The target is the ribonuclease P protein component from the Parcubacteria group.

Target sequence: MISKNRRIPRELFKPLLESRKYFNSAHFSLRIAKAETPRLTISVSKKVSKKAVVRNKIRRRVYSAVHNLMPELSDNLFLLIAKAGSENIKGQDLKDELVELLKKV

Starting minibinder sequence: HHMSEAEKIILEILKIVIEILKKYIEEPVDRGEREVAYDILEDLLEILENYEDNEEAREMIFQVEVLIAMLEQEMEEREERERREEEEYYQ

Predicted structure:
């Protein structure tokens, strides 16, 4: 589990609303904005699944996959947004996709 | 293909609603207001996805997605604090 000091706190979301920097992969989109330290959050809206247990499973998988990547992230806010179908990617395939997406930054 | 006049009106209304919600939740709101705002944003996202071919609708989707994420983070932070306080109470 990524600790709360590595996630994007509510008060830092305003730069993301103003940023035009985004990237895409098959199952996620990535929004970024400059920050003093790297922070990462995964959002899974109801369009992906109306079942909370499914949305939480996706969140846990993503945080587990990026845990060891956090020290390598640049000084940005990294907002990952799950796309429809993201419940079906897991394990090494998920990690590989997220590594490729984060490299675009 | 051209948007109908009805579709243009719908998008203008949705744009106004998004701007109102942005101002309303710019500062933290109480639990009840946060839950209402969250539900409205999720409904907006569902409606807007029907207009993905339109550039203005795509921009609105972007804004709504960020606002949903912001409220999700606030809800998670409050749940973690409440869980910690409950654990301390039952020690």
């Amino acid at each position: 589990m990524i600790s709360k000091n590595r996630r994007i706190p509510r008060e830092l979301f305003k730069p993301l609303l103003e940023s035009r920097k985004y990237f895409n992969s098959a199952h996620f989109s990535l929004r970024i904005a400059k920050a003093e330290t790297p922070r990462l959050t995964i959002s899974v809206s109801k369009k992906v699944s109306k079942k909370a247990v499914v949305r939480n499973k996706i969140r846990r998988r993503v945080y587990s996959a990026v845990h060891n990547l956090m020290p390598e992230l640049s000084d940005n806010l990294f907002l990952l947004i799950a796309k429809a179908g993201s419940e079906n990617i897991k394990g090494q395939d998920l990690k590989d996709e997220l590594v490729e997406l984060l490299k675009k930054v | 293909h051209h948007m109908s006049e009805a579709e243009k009106i719908i998008l203008e209304i949705l744009k106004i609603v998004i701007e109102i919600l942005k101002k309303y939740i710019e500062e933290p709101v109480d639990r009840g207001e946060r839950e209402v705002a969250y539900d409205i944003l999720e409904d907006l996202l569902e409606i807007l996805e029907n207009y993905e071919d339109n550039e203005e609708a795509r921009e609105m989707i972007f804004q709504v997605e960020v606002l949903i994420a912001m409220l999700e983070q606030e809800m998670e932070e409050r749940e973690e604090r409440e869980r910690r306080e409950e654990e301390e109470y039952y020690q």

All structures and binding effects described here are inferred by computation, not measured.

The first trial changes binder Phe62 to Met and scores above the starting design. On the binder's third helix, Phe62 rests against target Arg31, whereas methionine also reaches target Arg20 and Tyr22. A flexible side chain may follow this surface better than a rigid ring. This design becomes the running best.

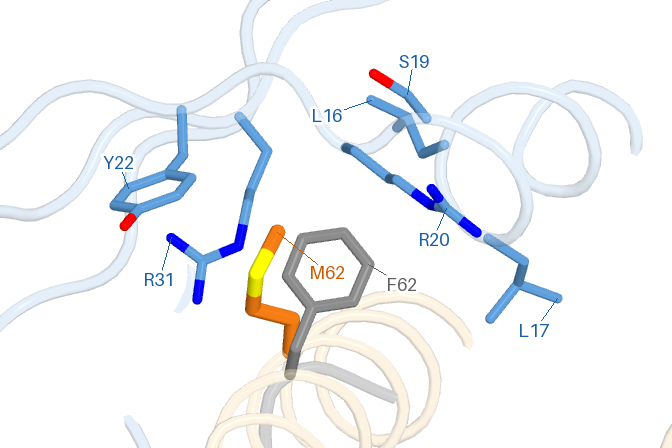
Binder Phe62 to Met near target Arg20, Tyr22 and Arg31, with the old side chain in gray, the new one in orange and target residues in blue. In every panel, a dashed line is a polar contact in that particular model; only those that persist from model to model count as bonds in the text.

Changing binder Tyr90 to His leaves the score about level. Neither residue, near the end of the third helix, makes a lasting contact with the target, which probably explains the indifference. Tyr90 stays.

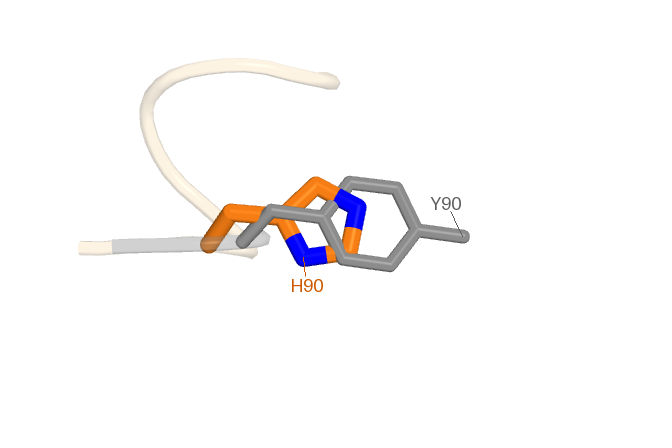
Binder Tyr90 to His, with the old binder overlaid on the new pose and no target residue close enough to draw.

Binder Gln63 to Trp is predicted to be damaging. Glutamine hydrogen-bonds from the third helix to the backbone of target Leu17, while tryptophan only grazes that residue. The large ring seems to give up a polar contact without adding useful packing, and Gln63 is retained.

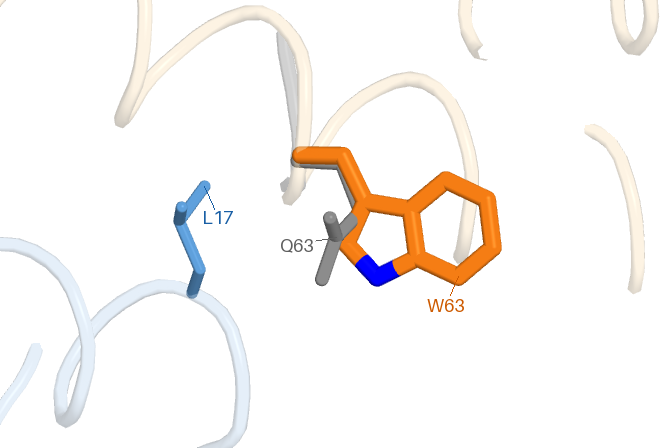
Binder Gln63 to Trp beside target Leu17.

The next trial pairs binder Glu27 to Met with Glu59 to His, and scores below the running best. Loop position 27 loses its faint contact with target Arg10, while His59, on the third helix, settles against target Arg20. Binder Glu26 and Pro28 also lose contacts with target Arg10, so a disturbed loop may contribute. Neither change is kept.

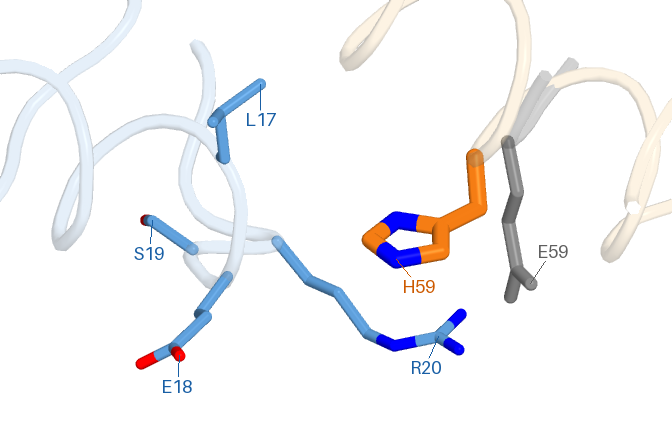
Binder Glu59 to His near target Leu17, Glu18, Ser19 and Arg20.

With binder Glu42 to Asp and Glu77 to Asn, the design is inferior by the score. From the second helix, Glu42 lies against target Ser45 and Lys46 and hydrogen-bonds to the latter's backbone. Aspartate, one carbon shorter, hardly reaches them. On the third helix, position 77 trades glancing contacts with target Pro9 and Arg10 for packing against target Lys4. Either change could be responsible, and both are dropped.

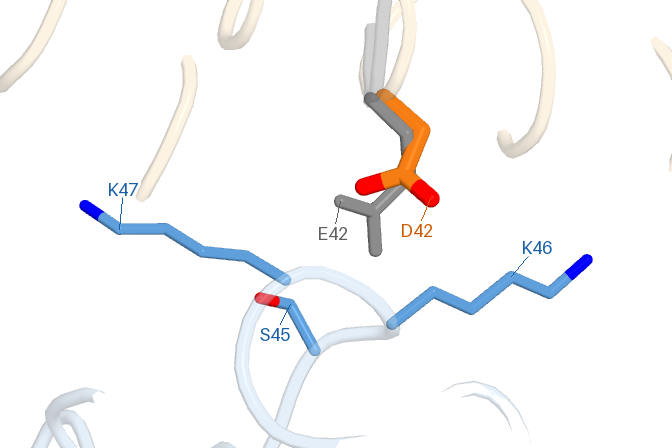
Binder Glu42 to Asp beside target Ser45, Lys46 and Lys47.

Shortening binder Glu76 to Asp is predicted to be tolerated, with no clear gain. This third-helix position loses its salt bridge to target Arg7, suggesting that the bridge contributes little. The running best stands.

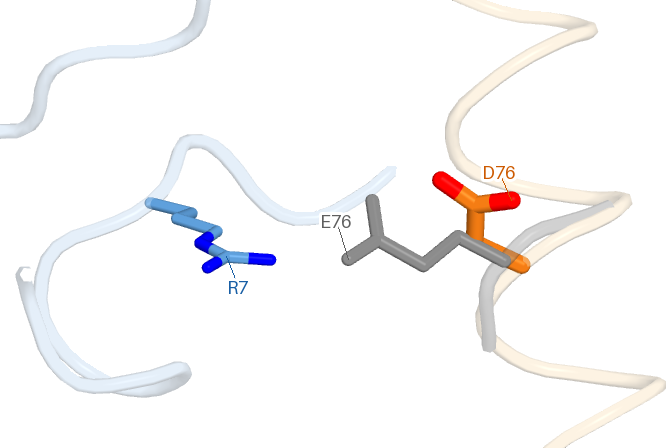
Binder Glu76 to Asp near target Arg7.

Combining binder Glu42 to Asp with Glu59 to Gln scores below the running best. Asp42 has no stable target contact, while Gln59 leans on target Arg20. Both designs containing Asp42 fare worse, which hints that reach matters here, although neither isolates it. The pair is set aside.

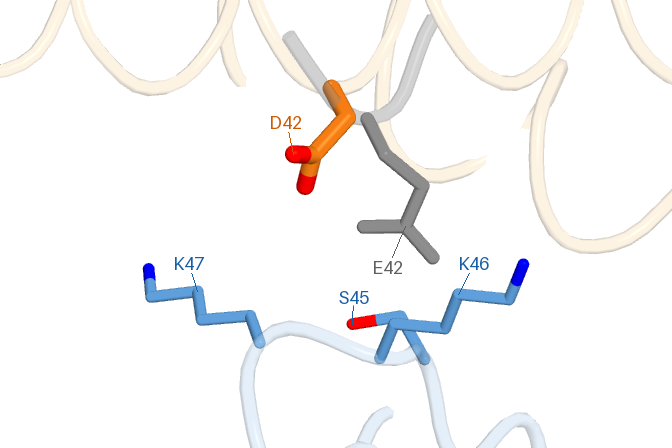
Binder Glu42 to Asp with target Ser45, Lys46 and Lys47.

Binder Pro28 to Gln scores about the same as the running best. The loop loses proline's packing against target Arg10, while binder Gln73 gains hydrogen bonds to target Thr41 and the backbone of target Ile8. Gains and losses may offset each other, and Pro28 remains.

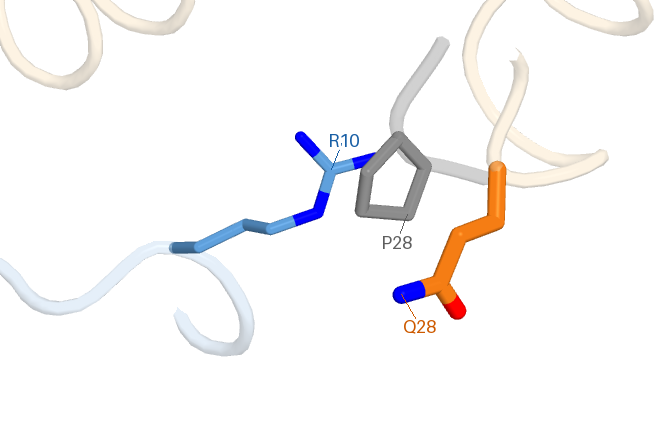
Binder Pro28 to Gln near target Arg10.

Together, binder Met62 to Leu and Ile68 to Ser are predicted to be neutral. Leucine still meets target Tyr22 and Arg31, suggesting that another nonaromatic hydrophobic residue can serve here. Ser68 gives up only marginal contacts with target Ser43 and Ser45. Binder Glu42 also loses its hold on target Ser45 and Lys46, so those contacts alone cannot explain the Asp42 results. Neither change is adopted.

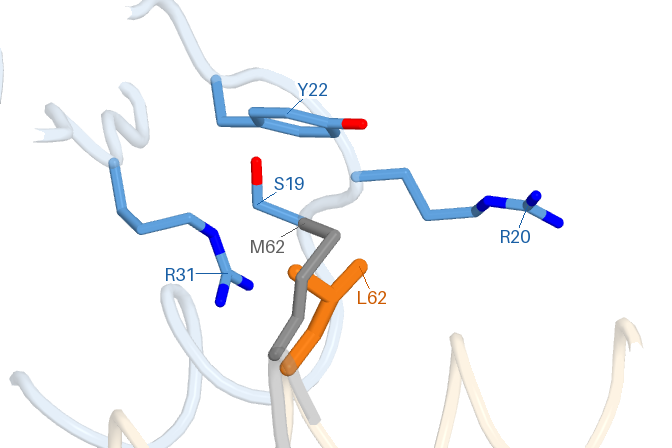
Binder Met62 to Leu near target Arg20, Tyr22 and Arg31.

A trial of binder Met70 to Gln with Gln73 to Val is superior by the score. Both sit on the third helix. Gln70 preserves methionine's packing against target Arg10 and Phe13, while Val73 keeps contact with target Pro9 and Phe13 and exchanges target Ile8 for Arg10. Compact, nonpolar valine plausibly suits the proline and phenylalanine rings, and polar glutamine may suit the arginine's surroundings. The credit cannot be divided, and both join Met62 in the running best.

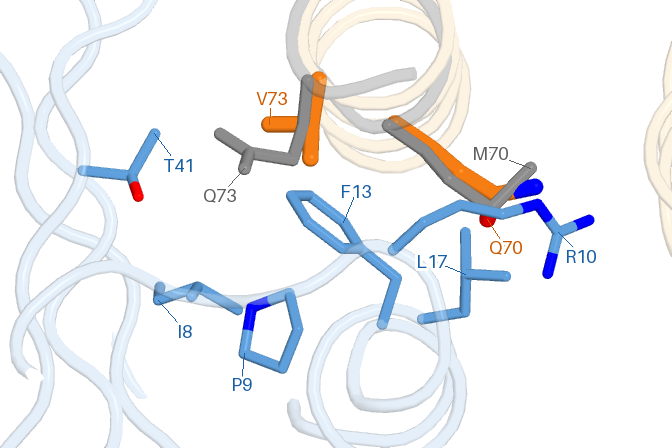
Binder Met70 to Gln and Gln73 to Val near target Ile8, Pro9, Arg10 and Phe13.

Binder Pro28 to Gln with Glu80 to Tyr scores below this new running best. The loop's contact with target Arg10 fades, and position 80, on the third helix, replaces a salt bridge to target Lys4 with packing. Gln28 alone was tolerated, which casts suspicion on the tyrosine ring, but that trial used an earlier design. Both are discarded.

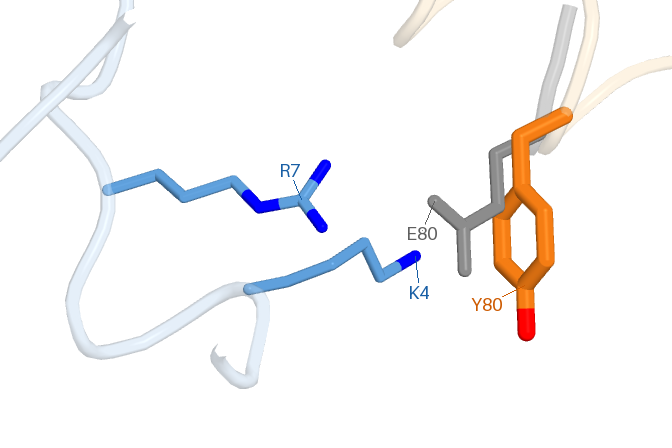
Binder Glu80 to Tyr near target Lys4 and Arg7.

Changing binder Asp39 to Glu and Glu74 to Tyr is predicted to be damaging. Position 39, on the second helix, loses its salt bridge to target Lys46 despite keeping its charge. On the third helix, Tyr74 still lies against target Arg10 but cannot form glutamate's salt bridge. Either loss could matter, and the running best is unchanged.

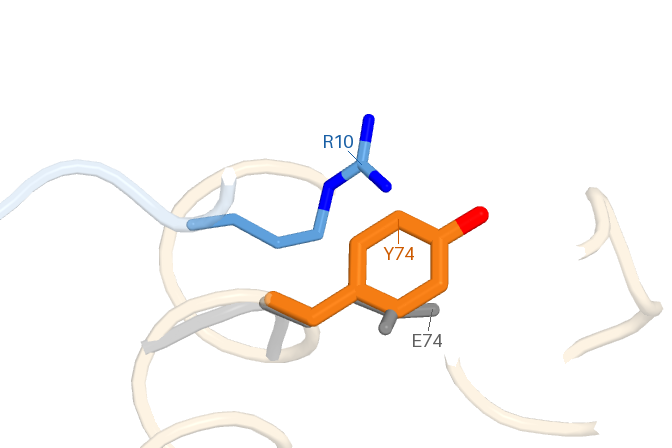
Binder Glu74 to Tyr beside target Arg10.

The design with binder Glu72 to Asp and Arg84 to Tyr, both on the third helix, is inferior by the score. Asp72 keeps the hydrogen bond to target Ser43 but no longer packs against it. Tyr84 removes a positive charge near target Lys4 and makes no lasting contact. Lost packing may outweigh any relief from repulsion, though the effects are not separated. Neither is carried forward.

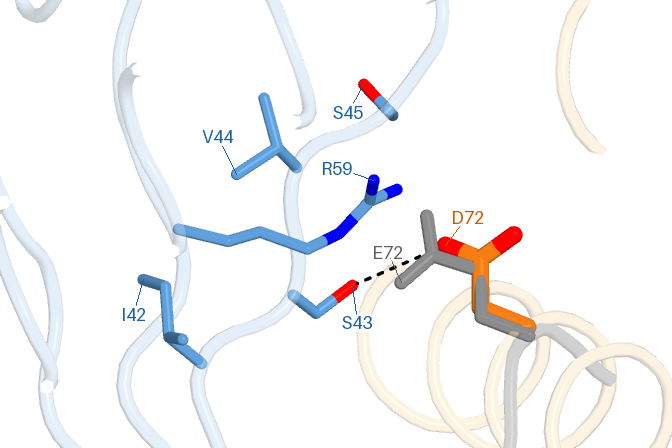
Binder Glu72 to Asp near target Ser43, Val44, Ser45 and Arg59.

On its own, binder Glu74 to Val scores below the running best. Valine touches target Arg10 without a salt bridge, and binder Ile25, Glu26 and Pro28 lose their contacts with that arginine. A new bridge to it from binder Glu77 apparently does not compensate. As with Tyr74, packing seems a poor substitute for a well-placed negative charge, so Glu74 stays.

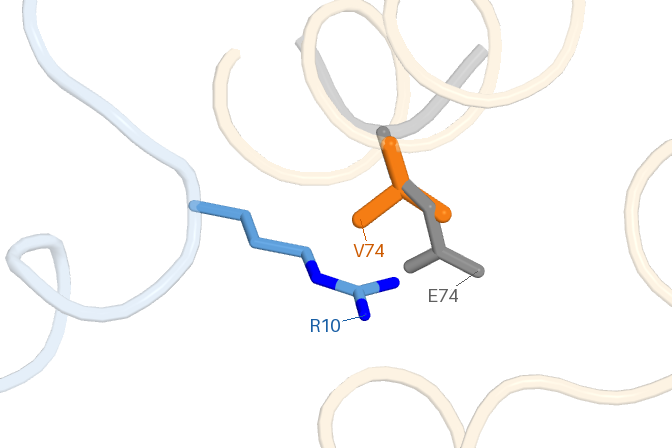
Binder Glu74 to Val beside target Arg10.

Binder Ile25 to Leu makes little difference to the score. This first-helix residue hydrogen-bonds to target Arg10 through its own backbone, which leucine does too. The running best keeps Ile25.

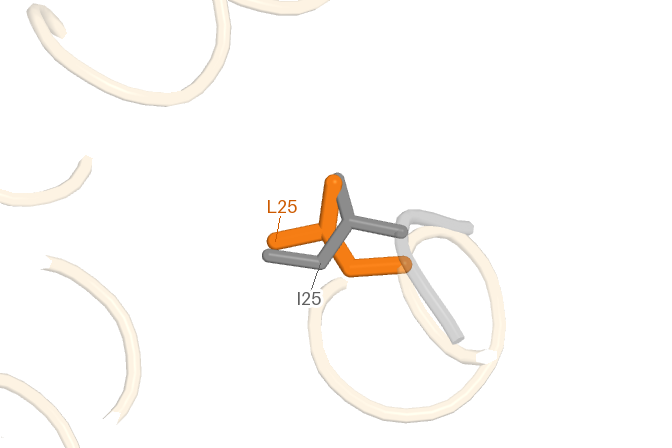
Binder Ile25 to Leu, with no target residue near enough to draw.

The pairing of binder Glu49 to Phe with Glu80 to Arg is predicted to be tolerated, scoring level with the running best. Position 49, on the second helix, loses its packing and salt bridge with target Lys47. Arg80 replaces the bridge to target Lys4 with a like charge near target Lys4 and Arg7. The contacts do not explain why this costs so little. The pair is not adopted.

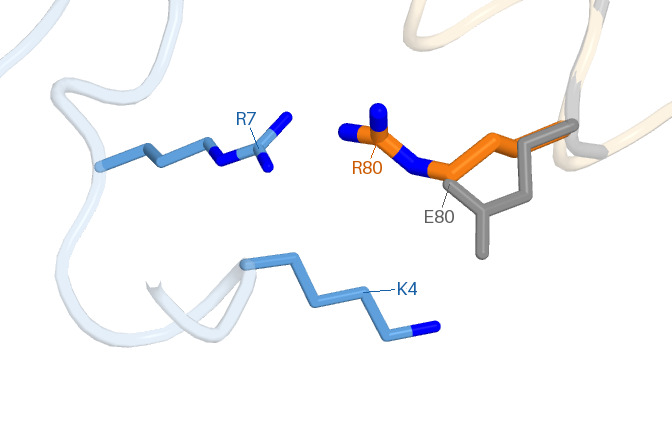
Binder Glu80 to Arg near target Lys4 and Arg7.

Binder Glu49 to Gln with Glu77 to Ile is inferior by the score. Gln49 only brushes target Lys47. Ile77 removes a negative charge near target Glu11 but loses the hydrogen bond to the backbone of target Arg10. Since losing Glu49 was tolerated in the preceding pair, position 77 is the likelier cause, though it is not isolated. Neither change is kept.

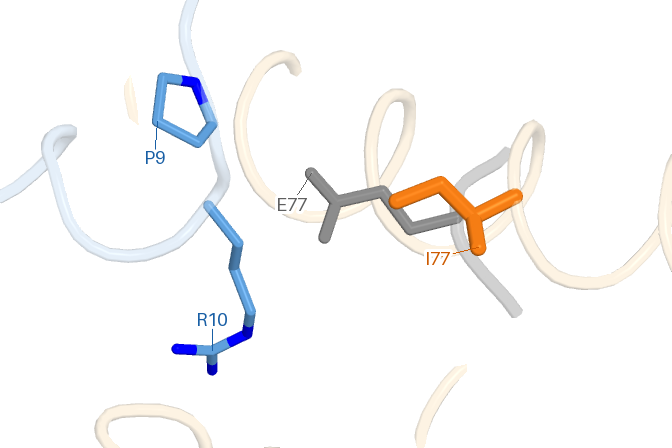
Binder Glu77 to Ile near target Pro9 and Arg10.

The overall best design carries Phe62 to Met, Met70 to Gln and Gln73 to Val. It scores far above the start, and its interface is predicted with confidence.

Final sequence: HHMSEAEKIILEILKIVIEILKKYIEEPVDRGEREVAYDILEDLLEILENYEDNEEAREMIMQVEVLIAQLEVEMEEREERERREEEEYYQ

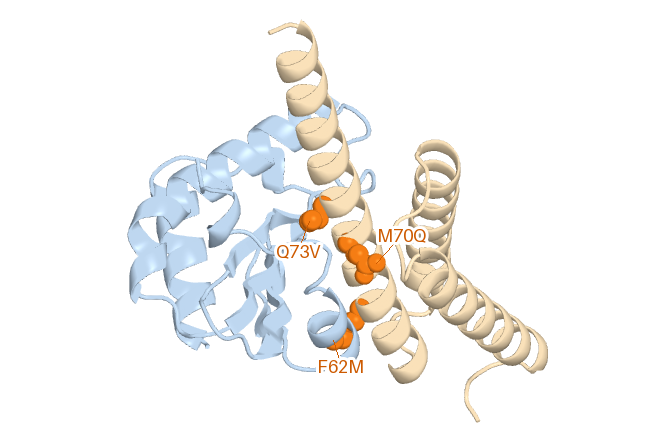
The final complex, with the target in pale blue, the binder in pale orange and side chains that differ from the start as orange spheres.

Against this target, the predictions favor a binder whose third helix lays compact nonpolar side chains, Val66, Ala69 and Val73, across target Pro9, Phe13, Leu16, Leu17 and Leu79. Val73 is favored in combination with Gln70. At binder position 62, facing target Tyr22 and Arg31, methionine is preferred to phenylalanine, and leucine appears acceptable.

Around this core, the predictions favor polar side chains of suitable length. The clearest cases are binder Glu74, pairing with target Arg10, and binder Gln63, bonding to the backbone of target Leu17. Paired changes give weaker support for keeping binder Asp39 and Glu42 at target Lys46, binder Glu72 at target Ser43, and binder Glu77 at the backbone of target Arg10. The modelled interface also includes backbone hydrogen bonds from binder positions 25 and 26 to target Arg10, and an untested salt bridge from binder Glu65 to target Arg31.

The salt bridges from binder positions 49, 76 and 80 appear more dispensable. What the predictions favor avoiding is tryptophan at binder position 63, an uncharged replacement at 74 and, less certainly, shortening the glutamates at 42 and 72.